The target is an ATP-binding domain-containing protein from Gammaproteobacteria, and the sequence shown may be just one domain of it.

Target sequence: MELLKYHQVNQNWENEAFELIQTYIREHNLHPNDIVILASNVYLARRLADKFNGVEKTHCMFETYDELSQLSQMYDSNCDAEKLKSISEIELNTFIKKHPKLKQDLERARRMKKNHFYANSGLIKASTIHSFKGLESKTVFYLMDEKDTPELVYTSITRASENLVILDKSDTSPYSDFFSGLMNNAGGLF

Starting binder, a helical minibinder of 66 residues: MTAYERSYLLLMRYLGSKGEARRRIVREVERIVAETEDPADRAVFRKFLDVLRFLLRGDEAEEARR

The two are predicted to dock like this:
């Protein structure tokens, strides 16, 4: 392991996480092909991957906002990508529940995204922790959420072979206390 | 070197290794806990050992599923 870092991104998590990722890529000269972004669910992973639009192409193990929009507009023509980005996770899930055929279409699209996933794509990868099980990357950016179980934390931190950067969306988990305690009290090493 | 600094370096070694090397690191930390006389330092190392033991159980469970 060459790099192990922990940052709290709990104020404006999307922008803070994105800016830190870009900083690490630049300062450590990281290649996009060697990077995965991990989060516990598709909503979190999709939001963070979307920050890269217009900056860097990403290779996702889930449907993007554009793909979600194309399917959603078959059931409600007002559900373009900007509308879908503007609603909460709860609102999105409620919309999908109202349309059982949309749910089936999304499950198929996600399966196709997983089946066509190619780790050596030349692109920054984005995935849920569960979908990345059994895979490995030189660099892992792990977006840690307050509800992440110990098993999810284990799975995420063990996917990295060289560089691990933990981006904590919250400061209330037992893992937040562990990592911030370690970093704050190991101060002379970094 | 503080107990925290030592624990950080051991965690980096653990995550950068696999298999038996990880088991050896856990045994190394077990010895550190047993040999550390200062109560504050021992408490840091004991908490660190609990984390490593959890990680090692996850490693073994993942290997068993293959």
């Amino acid at each position: 392991m060459e790099l192990l870092k922990y940052h709290q991104v709990n104020q404006n998590w999307e922008n803070e996480a994105f800016e830190l990722i870009q900083t690490y890529i630049r300062e450590h000269n990281l290649h996009p092909n060697d990077i995965v972004i991990l989060a516990s669910n598709v909503y979190l992973a999709r939001r963070l991957a979307d920050k890269f639009n217009g900056v860097e192409k990403t290779h996702c193990m889930f449907e993007t906002y554009d793909e979600l929009s194309q399917l959603s507009q078959m059931y409600d023509s007002n559900c373009d990508a900007e509308k879908l980005k503007s609603i909460s996770e709860i609102e999105l899930n409620t919309f999908i529940k109202k349309h059982p055929k949309l749910k089936q279409d999304l499950e198929r699209a996600r399966r196709m995204k997983k089946n066509h996933f190619y780790a050596n794509s030349g692109l920054i990868k984005a995935s849920t922790i569960h979908s990345f099980k059994g895979l490995e990357s030189k660099t892992v950016f792990y977006l840690m959420d307050e509800k992440d179980t110990p098993e999810l934390v284990y799975t995420s931190i063990t996917r990295a072979s060289e560089n691990l950067v933990i981006l904590d969306k919250s400061d209330t988990s037992p893992y937040s206390d562990f990592f911030s305690g370690l970093m704050n009290n190991a101060g002379g090493l970094f | 070197m503080t107990a925290y600094e030592r624990s950080y370096l051991l965690l980096m070694r653990y995550l950068g290794s696999k298999g038996e090397a990880r088991r050896r690191i856990v045994r190394e930390v077990e010895r550190i806990v047993a040999e550390t006389e200062d109560p504050a330092d021992r408490a840091v190392f004991r908490k660190f050992l609990d984390v490593l033991r959890f990680l090692l159980r996850g490693d073994e469970a993942e290997e068993a599923r293959r």

The site brings together the target's N-terminal M1 and L4, a helix bearing Y154, I157 and R159, and a largely hydrophobic stretch from F178 to F190. The binder meets it with helices 1 and 3. All structures and outcomes here come from computation, and none from measurement. Every mutation is made in the binder, on the best design so far, called the parent sequence.

## Variant 1: V51F and F54I

Should we worry that V51F with F54I might wreck binding?

Result: No, the pair is predicted to enhance it, and both are kept. In helix 3, V51 touches only target F178, whereas F51 reaches I157 and F179 too. I54 gives up the packing F54 has on target P150 and Y154. Better filling of the hydrophobic patch may outweigh that loss, though this variant cannot separate the two mutations.

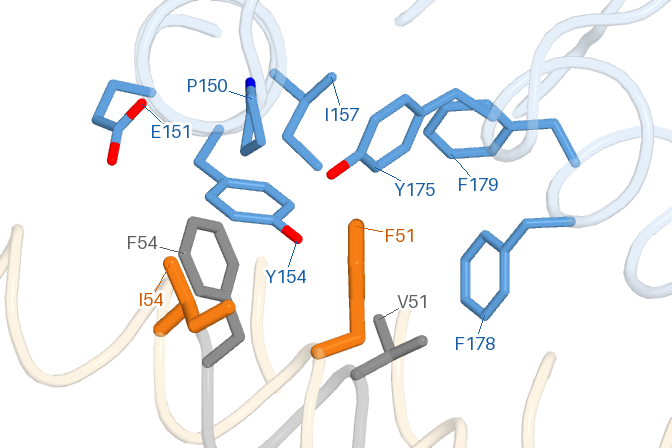
V51F and F54I near target Y154, I157, F178 and F179, with old side chains gray, new ones orange and target residues blue. Only one of the repeated predictions is pictured each time, with dashes for its possible hydrogen bonds; some don't hold up in repeat predictions, and the text doesn't count them.

## Variant 2: Y8W

We need a binder at least as good as the parent sequence. Does Y8W clear that bar?

Result: No, it is predicted to fall far short. Y8, in helix 1, lies among target L4, L182 and M183 and hydrogen-bonds to the L4 backbone. Tryptophan keeps much of the packing but loses the bond, suggesting that the tyrosine hydroxyl matters.

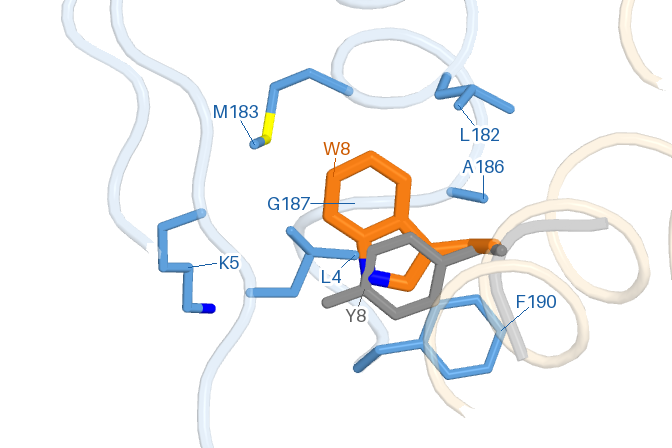
Y8W among target L4, L182, M183 and F190.

## Variant 3: F51I

Could you say whether F51I is favourable for binding?

Result: No, it is computed to be very unfavourable. The ring that meets target I157, F178 and F179 is gone, and the binder can no longer be placed reliably. A shorter, branched side chain probably cannot span this patch.

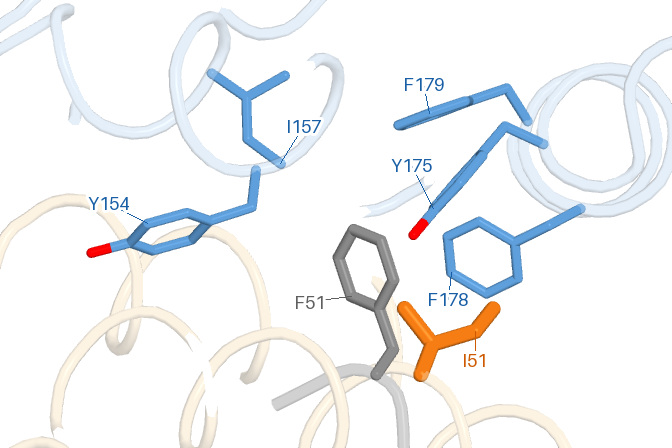
F51I with target I157, F178 and F179.

## Variant 4: E62D

If E62D were the only difference from the parent sequence, would binding remain the same?

Result: No, it is expected to decrease. E62, in helix 3, forms a salt bridge with target R159. Aspartate keeps the charge but only grazes that arginine, presumably because it is one carbon shorter.

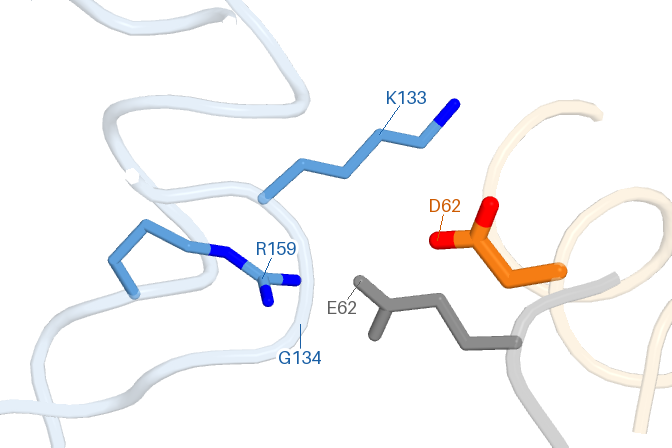
E62D beside target K133, G134 and R159.

## Variant 5: T2H

Is there reason to fear that T2H harms binding?

Result: Yes, binding is predicted to worsen. T2, in the binder's opening loop, brushes target N185, while histidine finds no lasting partner. Binder L9 also loses contact with target L189, which may contribute.

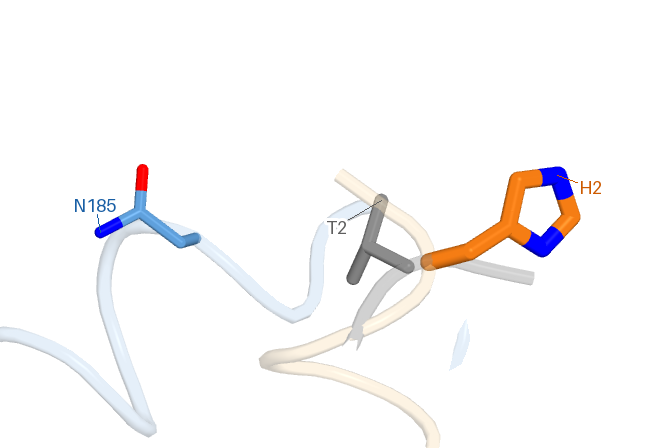
T2H near target N185.

## Variant 6: T2S and I54R

Does T2S with I54R at least match the parent sequence?

Result: No, the prediction falls far below it. In the parent, T2 hardly reaches target N185 and I54 has no stable contact. The variant yields no trustworthy binding arrangement, so contacts cannot tell us which mutation is responsible.

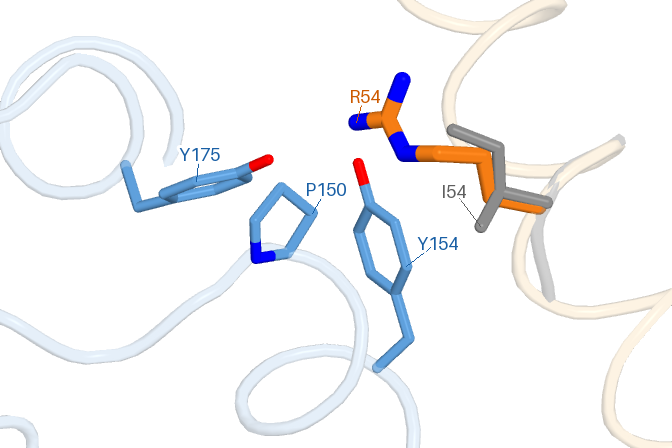
I54R near target P150, Y154 and Y175, with the variant laid onto the parent's pose.

## Variant 7: M12W

Would you call M12W a favourable change?

Result: No, it is modelled as strongly unfavourable. M12, in helix 1, rests against target M1 and L4. Tryptophan keeps both contacts and adds a hydrogen bond to the M1 backbone, so the contacts do not explain the drop.

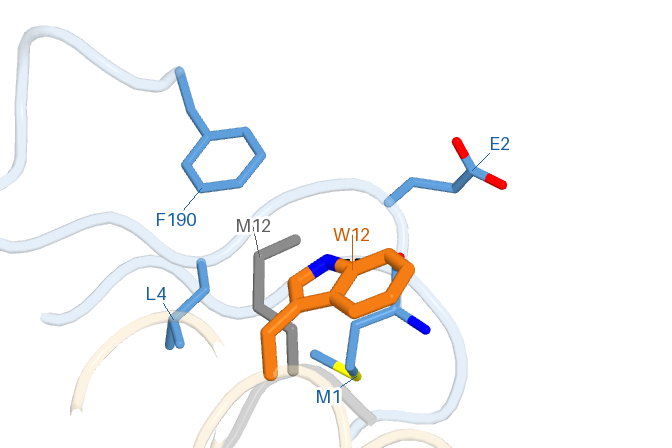
M12W with target M1, E2, L4 and F190.

## Variant 8: R65A

With R65A alone, does binding stay the same?

Result: No, predicted binding increases, and R65A joins the parent sequence. Neither residue holds a steady target contact from this end of helix 3. In the starting design R65 lies near target K133, so relief of charge repulsion is a possible, unproven reason.

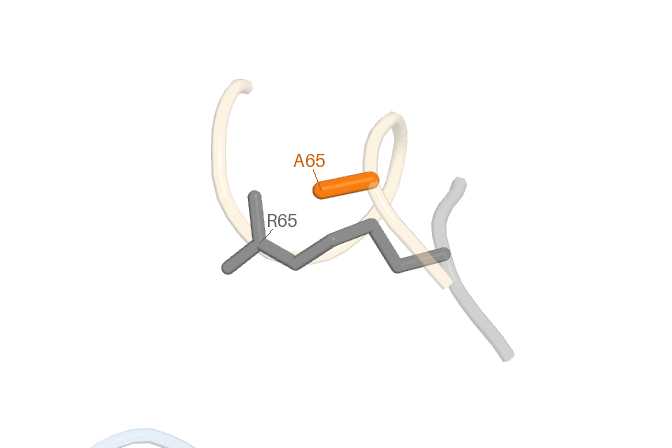
R65A, with no target residue close enough to draw.

## Variant 9: T2N

Should T2N make us nervous about binding?

Result: No, it is expected to enhance binding, and it is carried forward. Asparagine turns threonine's glancing touch on target N185 into a hydrogen bond with its backbone. Binder E5 also gains one to the backbone of target G188. Together these may secure the start of helix 1.

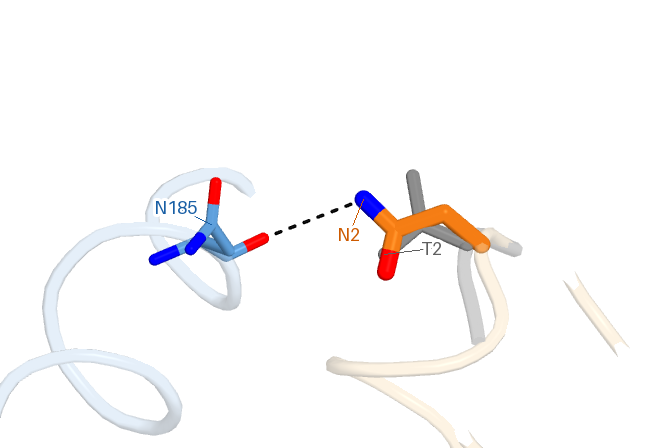
T2N beside target N185.

## Variant 10: R22Q

Does R22Q meet the standard the parent sequence sets?

Result: No, it is predicted to miss by a wide margin. R22, in helix 2, only skims target T158, and glutamine makes no persistent contact. A positive charge is removed, but so faint a contact does not account for so large an effect.

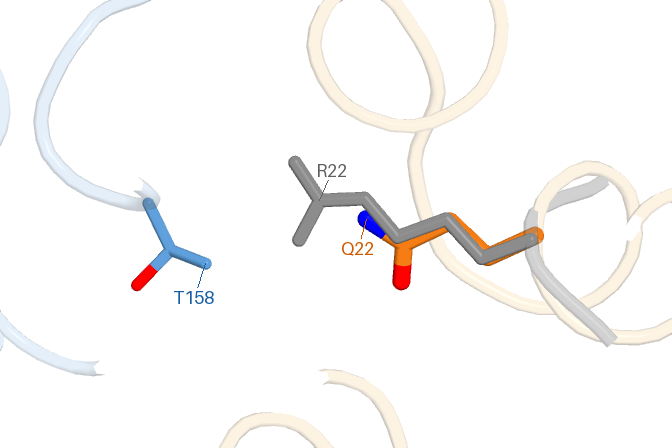
R22Q near target T158.

## Variant 11: F51H

Is F51H a helpful change for binding?

Result: No, the prediction is much worse. F51 nestles among target I157, Y175, F178 and F179. With histidine the binder docks differently, and H51 meets target M112 and H116 instead. The more polar ring seems ill suited to the original hydrophobic patch.

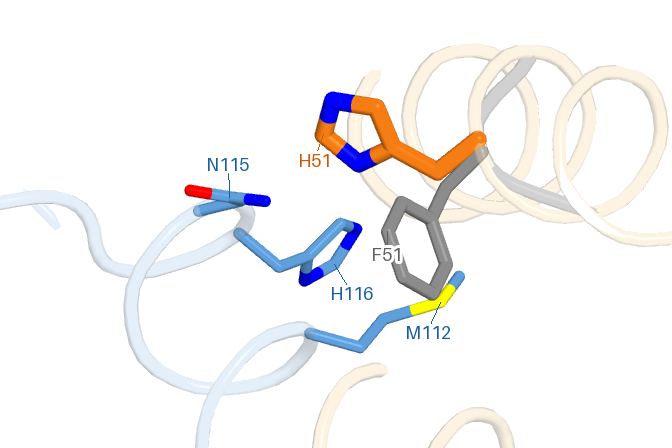
F51H near target M112, N115 and H116, with the old binder laid onto the new pose.

## Variant 12: N2Y and E62Q

If only N2Y and E62Q were introduced, would binding hold steady?

Result: No, computed binding decreases sharply. Y2 loses the hydrogen bond to target N185. Neutral Q62 trades the salt bridge with target R159 and a bond to the G134 backbone for a bond to Y154. The salt bridge from binder K18 to target E136 also disappears. Either mutation, or both, could be responsible.

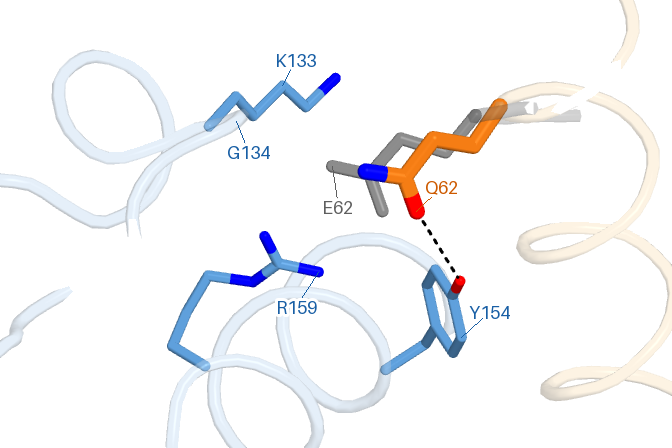
E62Q among target K133, G134, Y154 and R159.

## Variant 13: F51A

Ought we to worry about F51A?

Result: Yes, binding is predicted to worsen greatly. Alanine retains none of the ring's contacts with target I157, Y175, F178 and F179, probably leaving that hydrophobic surface unfilled.

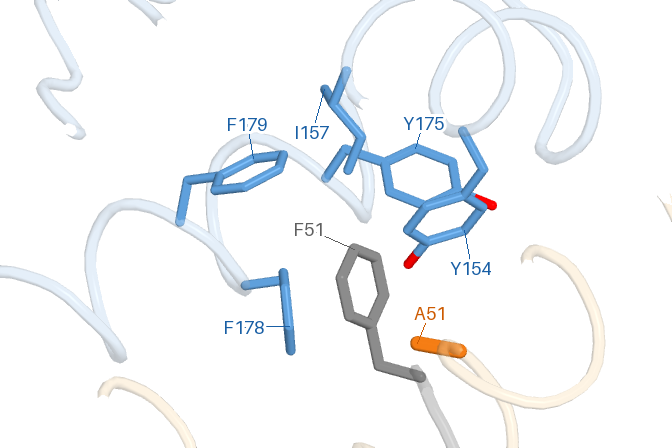
F51A with target I157, Y175, F178 and F179.

## Variant 14: M12W

Now that the parent sequence carries R65A and T2N, does M12W at least equal it?

Result: No, it is again predicted to fall far short. W12 keeps methionine's contacts with target M1 and L4 and bonds to the M1 backbone. However, binder E5 loses its bond to target G188, and binder Y8 its contact with target L189. The rigid bulk may disturb how helix 1 sits.

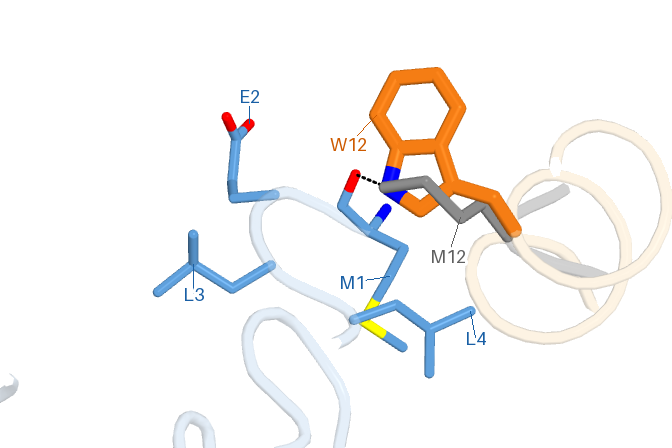
M12W beside target M1, E2, L3 and L4.

## Variant 15: I54N

Can you say whether I54N favours binding?

Result: Yes, it is predicted to be favourable, and it is kept. In the current parent, I54 leans on target Y154. Asparagine preserves that contact and adds a hydrogen bond, while binder F51 now touches Y154 too. A small amide plausibly suits tyrosine, which offers a polar group as well as a ring.

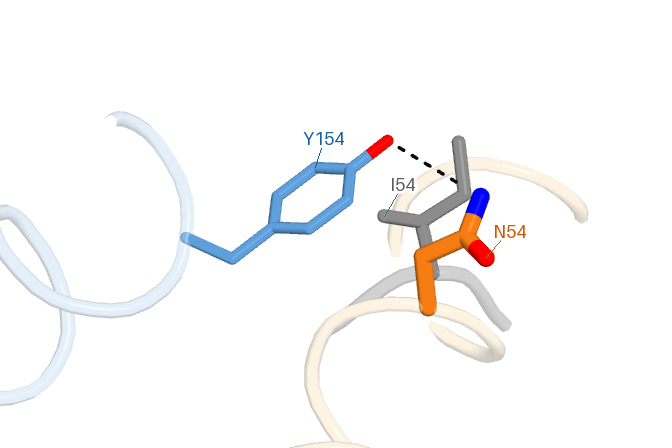
I54N beside target Y154.

## Variant 16: M12Y and F48V

Would M12Y with F48V leave binding unchanged?

Result: No, modelled binding decreases. Y12 gains hydrogen bonds to the backbone of target M1 and E2 but loses methionine's contact with L3. Position 48, in helix 3, scarcely meets target F178 either way. Binder E5 again loses its bond to target G188, hinting that a ring at 12 unsettles helix 1, though F48V may contribute.

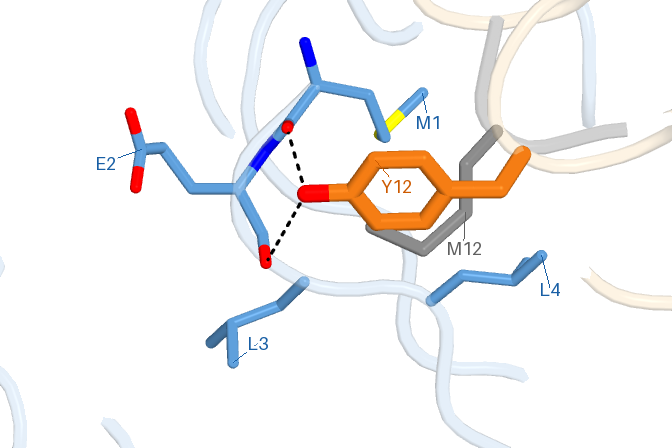
M12Y with target M1, E2, L3 and L4.

## Variant 17: L15Y

Is L15Y at least as good as the parent sequence?

Result: No, it is predicted to be far worse. L15, in helix 1, fits against target M1, I157 and T158. With tyrosine no dependable placement emerges, perhaps because the larger side chain lacks room.

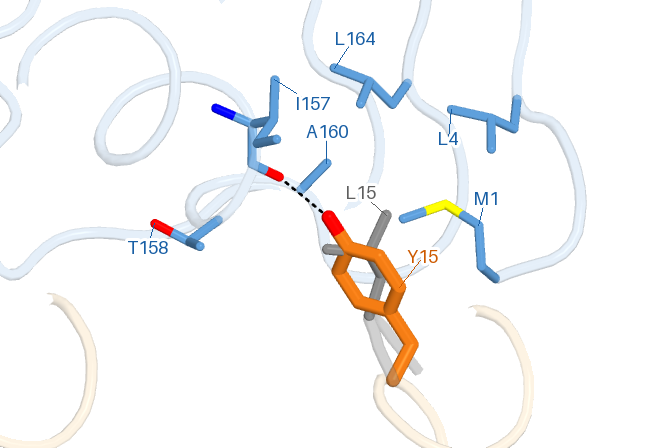
L15Y among target M1, L4, I157 and T158.

## What the target asks of a binder

The best design is variant 15, carrying T2N, V51F, F54N and R65A. It is predicted to bind far better than the start, with a confidently modelled interface.

Final sequence: MNAYERSYLLLMRYLGSKGEARRRIVREVERIVAETEDPADRAVFRKFLDFLRNLLRGDEAEEAAR

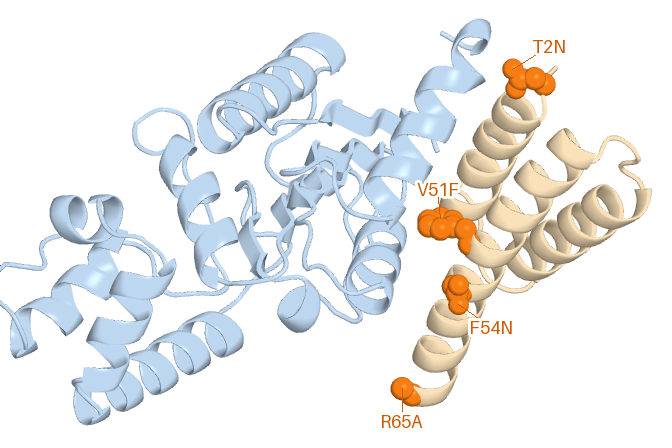
The final complex, with the target pale blue, the binder pale orange and side chains that differ from the start as orange spheres.

The predictions favour a closely fitted hydrophobic centre. That means phenylalanine at binder position 51 against target I157, Y175, F178 and F179, tyrosine at 8 bonding to the target L4 backbone, and methionine at 12 and leucine at 15 beside the target's N-terminus.

Around that centre, they favour polar groups with suitable reach: asparagine at binder positions 2 and 54 for target N185 and Y154, and glutamate at 62 for target R159. They also prefer alanine to arginine at binder position 65 and arginine to glutamine at 22, for less clear reasons.

They disfavour smaller or more polar residues at binder position 51, larger aromatics at 8, 12 and 15, and a shorter acid at 62. An extra hydrogen bond, as position 12 shows, does not by itself ensure better predicted binding.